Nanobody design against a PepSY domain-containing protein

The target is a PepSY domain-containing protein from Sphingomonas.

Target sequence: MNFDRAGWAAERGNYDGESRRGGMVAQLDDAGITVGAARETVRSLLGEPDSTGPAADIYFLGRSATGPSFETYRIDYDSAGKVRAARVQRS

Starting nanobody, numbered sequentially along the chain: QVQLVESGGGLVQPGGRLRLSCAASGFKFSMGDMQWYRQSPGTERELVAAITSDGGTTDYGDSVKGRFTISRDNAKTTVYLEMNSLKPEDTATYYCSADFLGFEYWGRGTQVTVSS

This is the structural model for those sequences.
């Protein structure tokens, strides 16, 4: 089953409500976002991150329907630019 | 692309006033914590003032308390630094920074020179 890149990309910049990205996170491992994946592969799949640093990318996942809290998907890279960890973080 | 563009710097006499602006774009401004830093040649960059994303908390470096005021206007996506009672030791390049979703972004700076 193919990862819906267009659906993921369409949510970029949606900081004010629920987002389709939250329901897609379970598919990312099978789509290739796994330990050892290249940063370029992650960015080719997920597009530009919402925030980024030297060794990490952050993708905004949306807010809950009932409150102000939000989730992000944080991908950490090792010194060779390979995924070391990827996890959902709650605000 | 996150951009922070400082303006309002210049040459001013001791005891004078300046207002710096930092125009922000490329991120959700209402989710960014904003700061002003300064650096003079031969010194480390130091925090001048900080303001939280919701505007509820401000903080200041000890050397500027009572003289400088940070504020933000979310409708204009701009943070300000009002500088009063300026002293020669305030001479520095002033940088705007933003913390957004766990990472820090920087402007290119604006020069403030206080000279008698």
């Amino acid at each position: 089953m193919n990862f819906d890149r267009a659906g993921w990309a369409a949510e970029r910049g949606n900081y004010d409500g629920e987002s389709r990205r939250g329901g897609m996170v379970a598919q990312l491992d099978d789509a290739g976002i796994t330990v050892g994946a290249a940063r370029e592969t992650v960015r080719s799949l997920l597009g530009e991150p919402d925030s980024t640093g030297p060794a990490a990318d952050i993708y905004f996942l949306g807010r809950s329907a009932t409150g102000p809290s939000f989730e992000t998907y944080r991908i950490d890279y090792d010194s060779a630019g390979k995924v070391r960890a990827a996890r959902v973080q709650r605000s | 692309q996150v951009q922070l563009v400082e303006s309002g710097g210049g040459l001013v006499q001791p005891g004078g006033r300046l207002r710096l602006s930092c125009a922000a774009s490329g991120f959700k401004f209402s989710m960014g914590d904003m700061q002003w830093y300064r650096q003079s040649p031969g010194t480390e960059r130091e925090l001048v003032a900080a303001i939280t994303s919701d505007g509820g908390t401000t903080d200041y470096g000890d050397s500027v308390k009572g003289r400088f005021t940070i504020s933000r206007d979310n409708a204009k996506t701009t943070v300000y630094l009002e500088m009063n009672s300026l002293k020669p030791e305030d001479t520095a390049t002033y940088y705007c920074s933003a913390d957004f979703l766990g990472f820090e972004y920087w402007g290119r700076g604006t020069q403030v020179t206080v000279s008698s």

All structures and binding effects described here come from computation rather than measurement.

The first round makes two swaps in the binder, K28R+F100Q. K28 in CDR1 lies against target Y15 and forms a salt bridge with target D16, while F100 in CDR3 touches Y15 and hydrogen-bonds through its backbone to target S51. Predicted binding is sharply reduced, and no reliable complex emerges. Arginine keeps the positive charge, so the lost aromatic ring is the likelier cause, although the swaps are not separated.

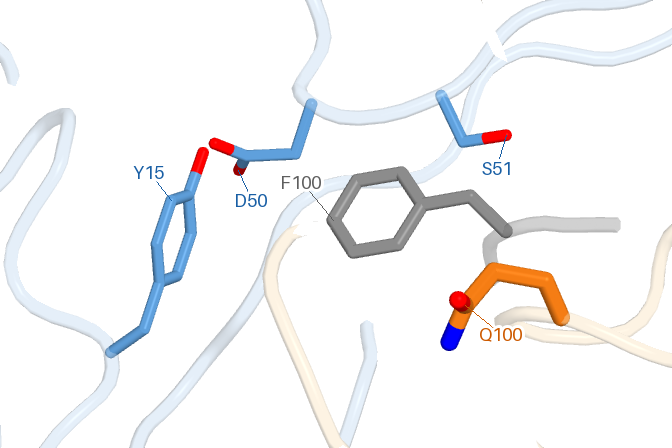
F100Q beside target Y15, D50 and S51, with the old side chain in gray, the new one in orange and target residues in blue. Dashes in these pictures mark polar contacts in a single prediction; a bond that most other predictions lack is treated as absent in the text.

In S30G+F103L, binder S30 has no stable contact to lose, whereas F103 covers target S51, T52, G53, A56 and I58. Computed binding is on par with that of the parent sequence, which is retained. G30 remains uninvolved, L103 covers the same strand residues except G53, and the backbone of binder G102 gains a hydrogen bond to target R74. This patch apparently does not require a ring.

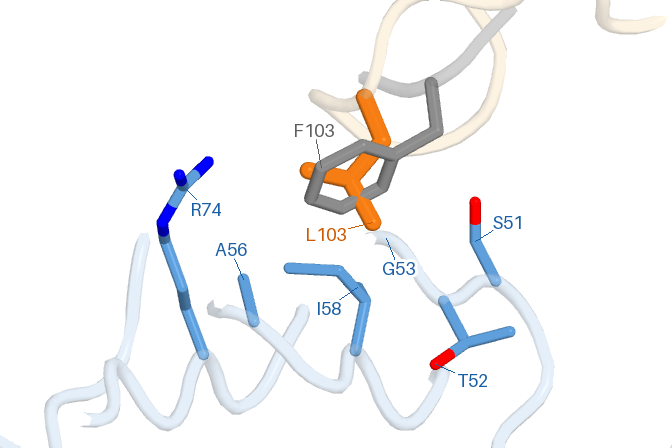
F103L with target S51, T52, G53, A56, I58 and R74.

The next round, L101V+F103I, alters both F103 and binder L101, which nestles among target D50, S51, I58, F60 and F70. The change greatly decreases predicted affinity and leaves the binding mode uncertain. Both replacements are hydrophobic but branch close to the backbone, and valine is also shorter, so shape and reach may matter.

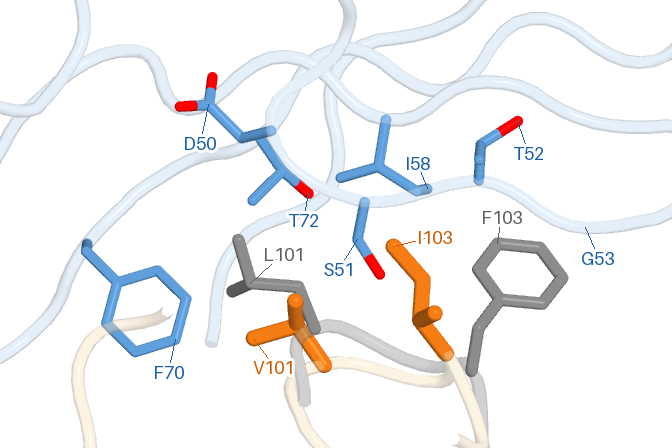
L101V+F103I laid onto the earlier design's pose, near target S51, I58 and F70.

T52S+F100W changes the binder's own T52, a CDR2 residue with no lasting target contact, and F100, which meets target Y15 and S51. This variant is predicted to outperform the parent sequence and replaces it. Binder S52 also makes no stable contact. W100 keeps the earlier interactions, adds packing against target S51 and hydrogen-bonds to the backbone of target D50. Tryptophan's broader ring and NH donor plausibly explain the gain, though S52 may contribute indirectly.

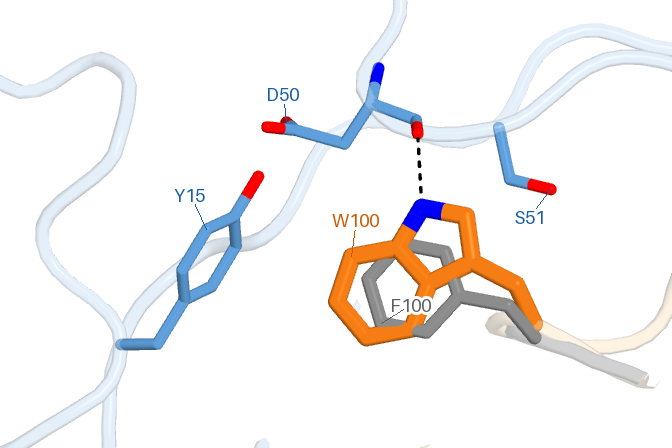
F100W with target Y15, D50 and S51.

W100N+F103T is examined next. W100 spans target Y15, D50 and S51, and F103 now rests on target T52, G53, A56 and I58. Modelled binding is greatly diminished, with no dependable placement of the nanobody. Small polar residues can form hydrogen bonds, but probably cannot replace the surface that the rings bury.

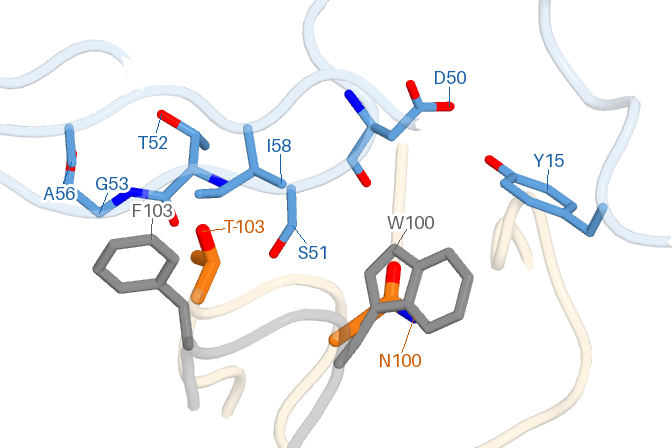
W100N+F103T laid onto the earlier design's pose, near target Y15, S51 and I58.

L101P+F103L replaces the leucine beside target F60 and F70 and the phenylalanine over target A56 and I58. Predicted binding falls steeply, and no convincing complex is found. Since leucine was tolerated at 103 earlier, suspicion falls on proline, which shortens the side chain at 101 and restricts the backbone.

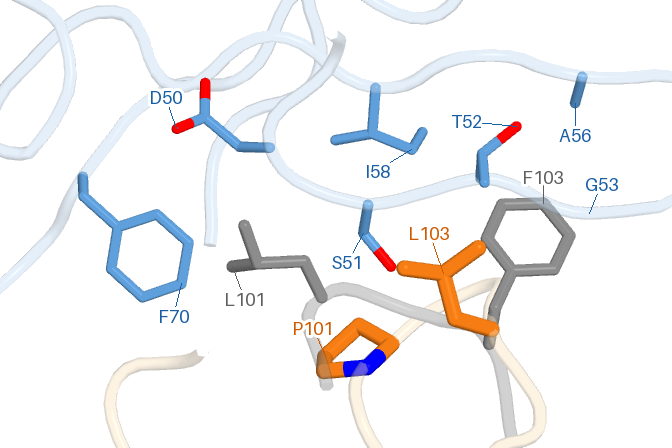
L101P+F103L laid onto the earlier design's pose, near target S51, I58 and F70.

The single swap Y105L concerns a CDR3 tyrosine that hydrogen-bonds to target S51 and to the backbone of target T52. Computed binding is far weaker than that of the parent sequence. L105 makes no persistent contact. With a shorter side chain and no hydroxyl, it presumably cannot secure the loop to this polar stretch of strand.

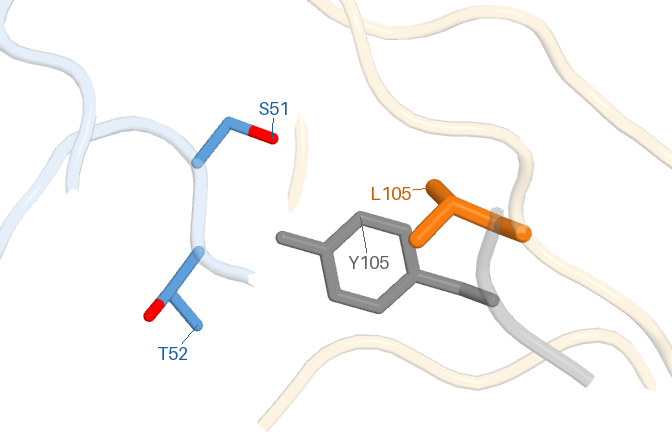
Y105L with target S51 and T52.

M31Y+F103S alters M31 in CDR1, which currently touches target F70, and F103, which covers target T52, G53, A56 and I58. The change strongly decreases expected affinity. Y31 meets target Y15, F60 and R63, hydrogen-bonding to R63 and the Y15 backbone. S103 makes only a hydrogen bond to the target T52 backbone, and binder L101 loses target I58. The new polar bonds seem not to repay the lost hydrophobic packing, though either swap could be responsible.

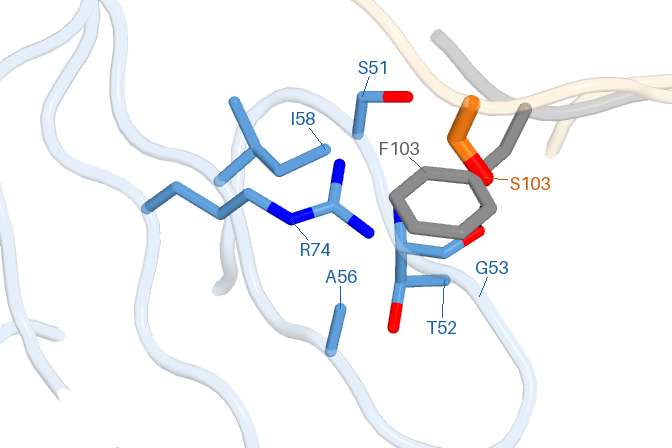
F103S with target S51, T52, G53, A56, I58 and R74.

F103L is then tried alone, again replacing the ring over target T52, G53, A56 and I58. The variant is predicted to bind better than the parent sequence and is carried forward. L103 gives up G53 but picks up target S51, suggesting that a flexible aliphatic side chain fits more closely here. The earlier neutral result included S30G and preceded T52S+F100W, so the benefit may depend on context.

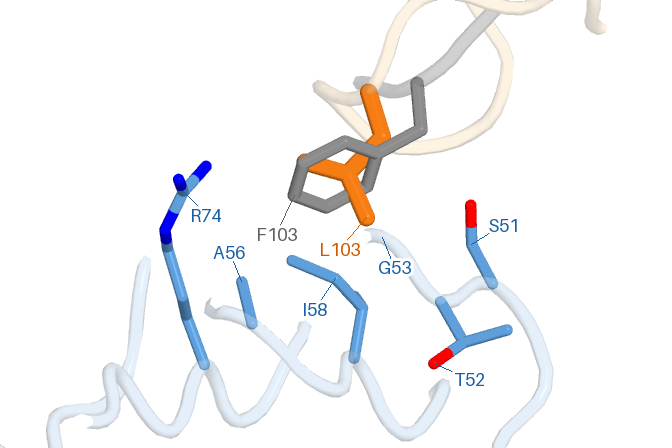
F103L with target S51, T52, G53, A56, I58 and R74.

L103R replaces that leucine, which lies on target S51, T52, A56 and I58. Modelled binding is severely diminished, and the complex cannot be placed reliably. A long, charged side chain probably suits this partly hydrophobic patch poorly, and nearby target R74 may repel it.

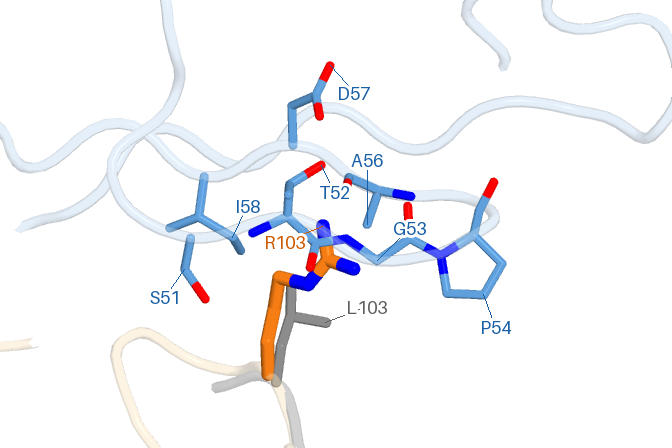
L103R laid onto the earlier design's pose, near target T52, A56 and I58.

G102Y adds a side chain at a CDR3 position that only grazes target R74. Predicted binding is essentially unchanged, and the parent sequence stays. Y102 lies against target I58, F70 and T72, but binder L101 loses I58. The new packing may be offset by that loss or by the cost of ordering the loop.

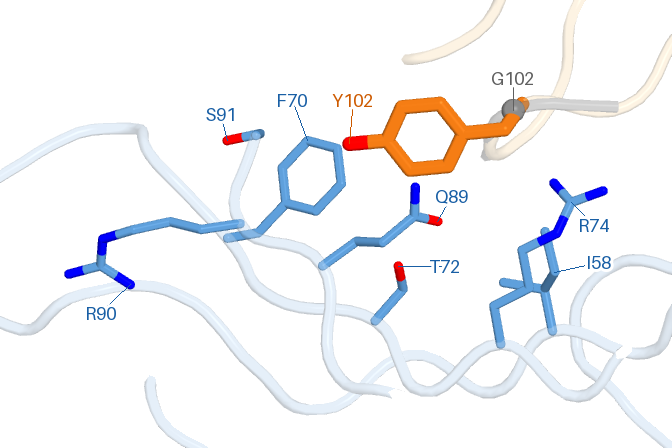
G102Y with target I58, F70, T72 and R74.

G102Y+E104P again replaces the glycine near target R74, along with binder E104, which has no stable target contact. Computed binding is stronger than that of the parent sequence, and both swaps are kept. The contacts shift as they did with G102Y alone, and P104 adds none. That comparison credits proline for the difference, at least alongside Y102. The contacts do not explain it, but proline may stiffen CDR3 in its bound shape.

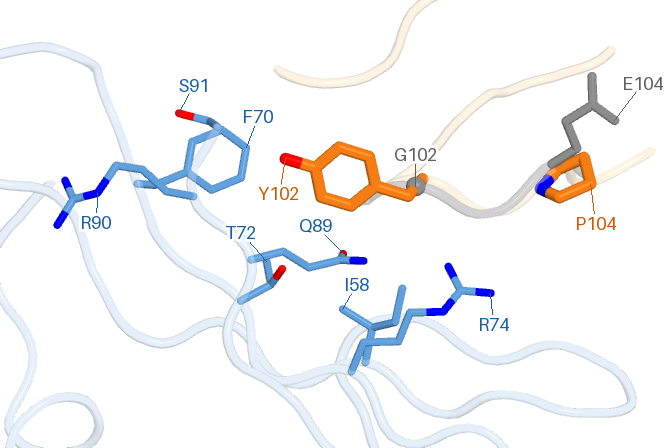
G102Y+E104P with target I58, F70, T72 and R74.

L103N+Y105Q changes the leucine on target S51, T52, A56 and I58 and the tyrosine bonded to S51 and T52. Predicted affinity drops greatly. N103 touches I58 and takes over the hydrogen bonds to S51 and the T52 backbone, which Q105 now only brushes. Binder L101 gains target T72, while Y102 leaves I58, meets target Q89 and bonds to the target F70 backbone. The loop seems to settle differently, with less hydrophobic cover at 103.

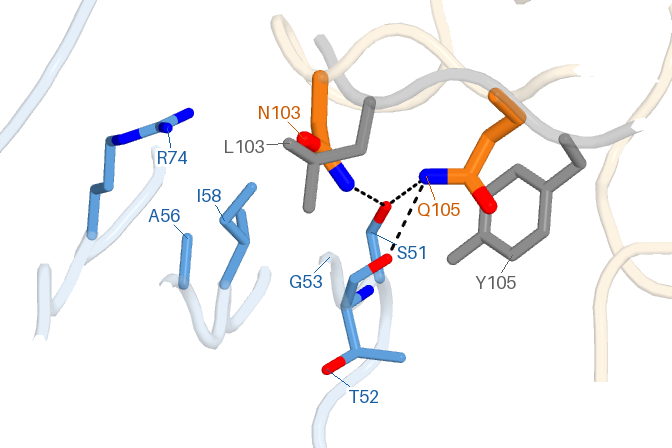
L103N+Y105Q with target S51, T52, A56 and I58.

Y102D+Y105Q removes the ring on target I58, F70 and T72 and the tyrosine bonded to target S51 and T52. This variant is predicted to underperform the parent sequence. Q105 preserves the hydrogen bonds this time, and binder L101 regains I58, but D102 makes only glancing contact with target R74 and Q89. Lost aromatic packing is a plausible cause, although glutamine may also be an imperfect substitute at 105.

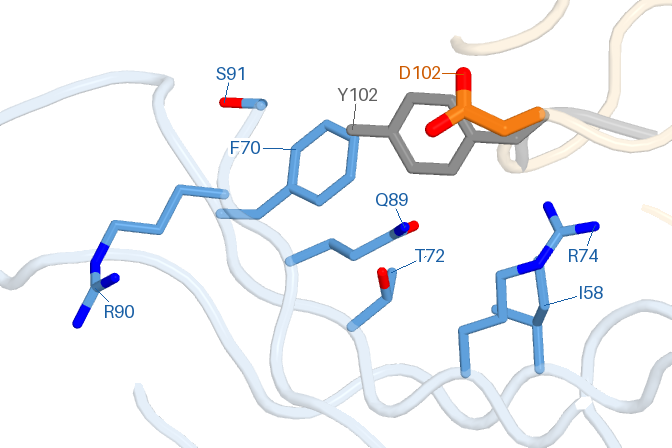
Y102D with target I58, F70, T72, R74 and Q89.

W100S+Y105N replaces the tryptophan on target Y15, D50 and S51 and the tyrosine reaching target S51 and T52. Modelled binding is heavily diminished, and no credible arrangement is obtained. Serine offers little packing surface, and asparagine may be too short to make the tyrosine's hydrogen bonds.

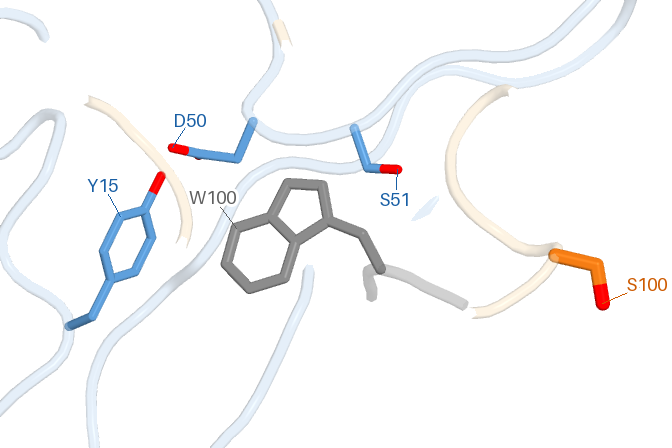
W100S laid onto the earlier design's pose, near target Y15, D50 and S51.

L103Y puts a tyrosine where leucine meets target S51, T52, A56 and I58. Predicted binding is greatly reduced. Y103 keeps I58 but otherwise shifts to target G53 and R74. Binder Y102 leaves I58, touches target Q89 and R90 and bonds to the target F70 backbone. Phenylalanine was accommodated at 103 earlier, so the added hydroxyl, or crowding beside Y102, may be the difficulty.

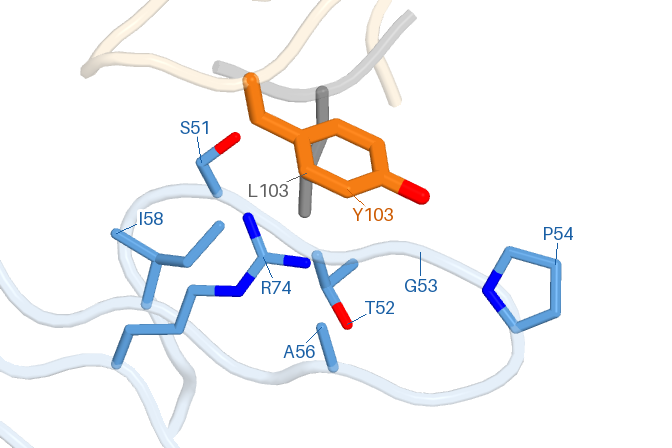
L103Y with target S51, T52, G53, A56, I58 and R74.

W100F+Y102G restores two starting residues, replacing the tryptophan on target Y15, D50 and S51 and the tyrosine on target I58, F70 and T72. Computed binding is weaker than that of the parent sequence. F100 keeps Y15 and S51 but lacks the hydrogen bond to the D50 backbone, and G102 scarcely reaches target R74. Either loss could account for the decline.

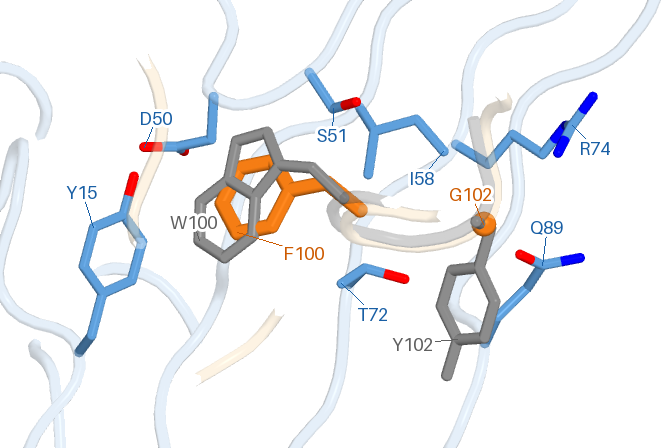
W100F+Y102G with target Y15, D50, S51, I58, T72 and R74.

W100F+L101F changes the same tryptophan and the leucine among target D50, S51, F60 and F70. The change greatly decreases predicted affinity. F101 keeps the leucine's partners and extends to target Y15, while F100 retains only its backbone bond to S51. Binder M31 loses target F60, and Y102 loses target T72. The larger residue at 101 appears to displace its neighbours, although its effect is not isolated.

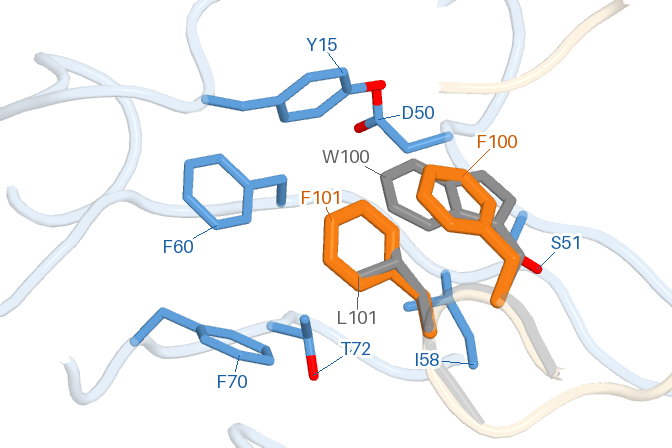
W100F+L101F with target Y15, D50, S51, F60 and F70.

The best design overall carries T52S+F100W+G102Y+F103L+E104P. It is predicted to bind far better than the starting nanobody, through a confidently modelled interface.

Final sequence: QVQLVESGGGLVQPGGRLRLSCAASGFKFSMGDMQWYRQSPGTERELVAAISSDGGTTDYGDSVKGRFTISRDNAKTTVYLEMNSLKPEDTATYYCSADWLYLPYWGRGTQVTVSS

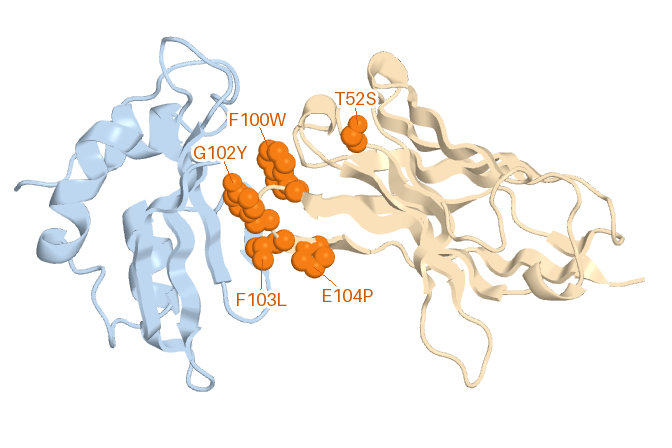
The final complex, with the target in pale blue, the binder in pale orange and the side chains that differ from the start as orange spheres.

The predictions favor a binder whose CDR3 covers the target's strands with closely fitting hydrophobic side chains and hydrogen-bonds to the stretch from target D50 to T52. Binder position 100 suits tryptophan, which packs against target Y15 and bonds to the D50 backbone. Leucine is preferred at 101, against target F60 and F70, and at 103, over target A56 and I58. Tyrosine at 102 covers target I58, F70 and T72, with a gain seen only alongside proline at 104. Tyrosine at 105 supplies hydrogen bonds to target S51 and T52. In CDR1, the favored design keeps K28 paired with target D16 and M31 against target Y15, F60 and F70, though neither was varied alone.

The same predictions argue against arginine or tyrosine at 103 and leucine at 105. From combined swaps, and so less certainly, they also disfavor polar residues without a ring at 100 or 103, aspartate at 102, and valine, proline or phenylalanine at 101.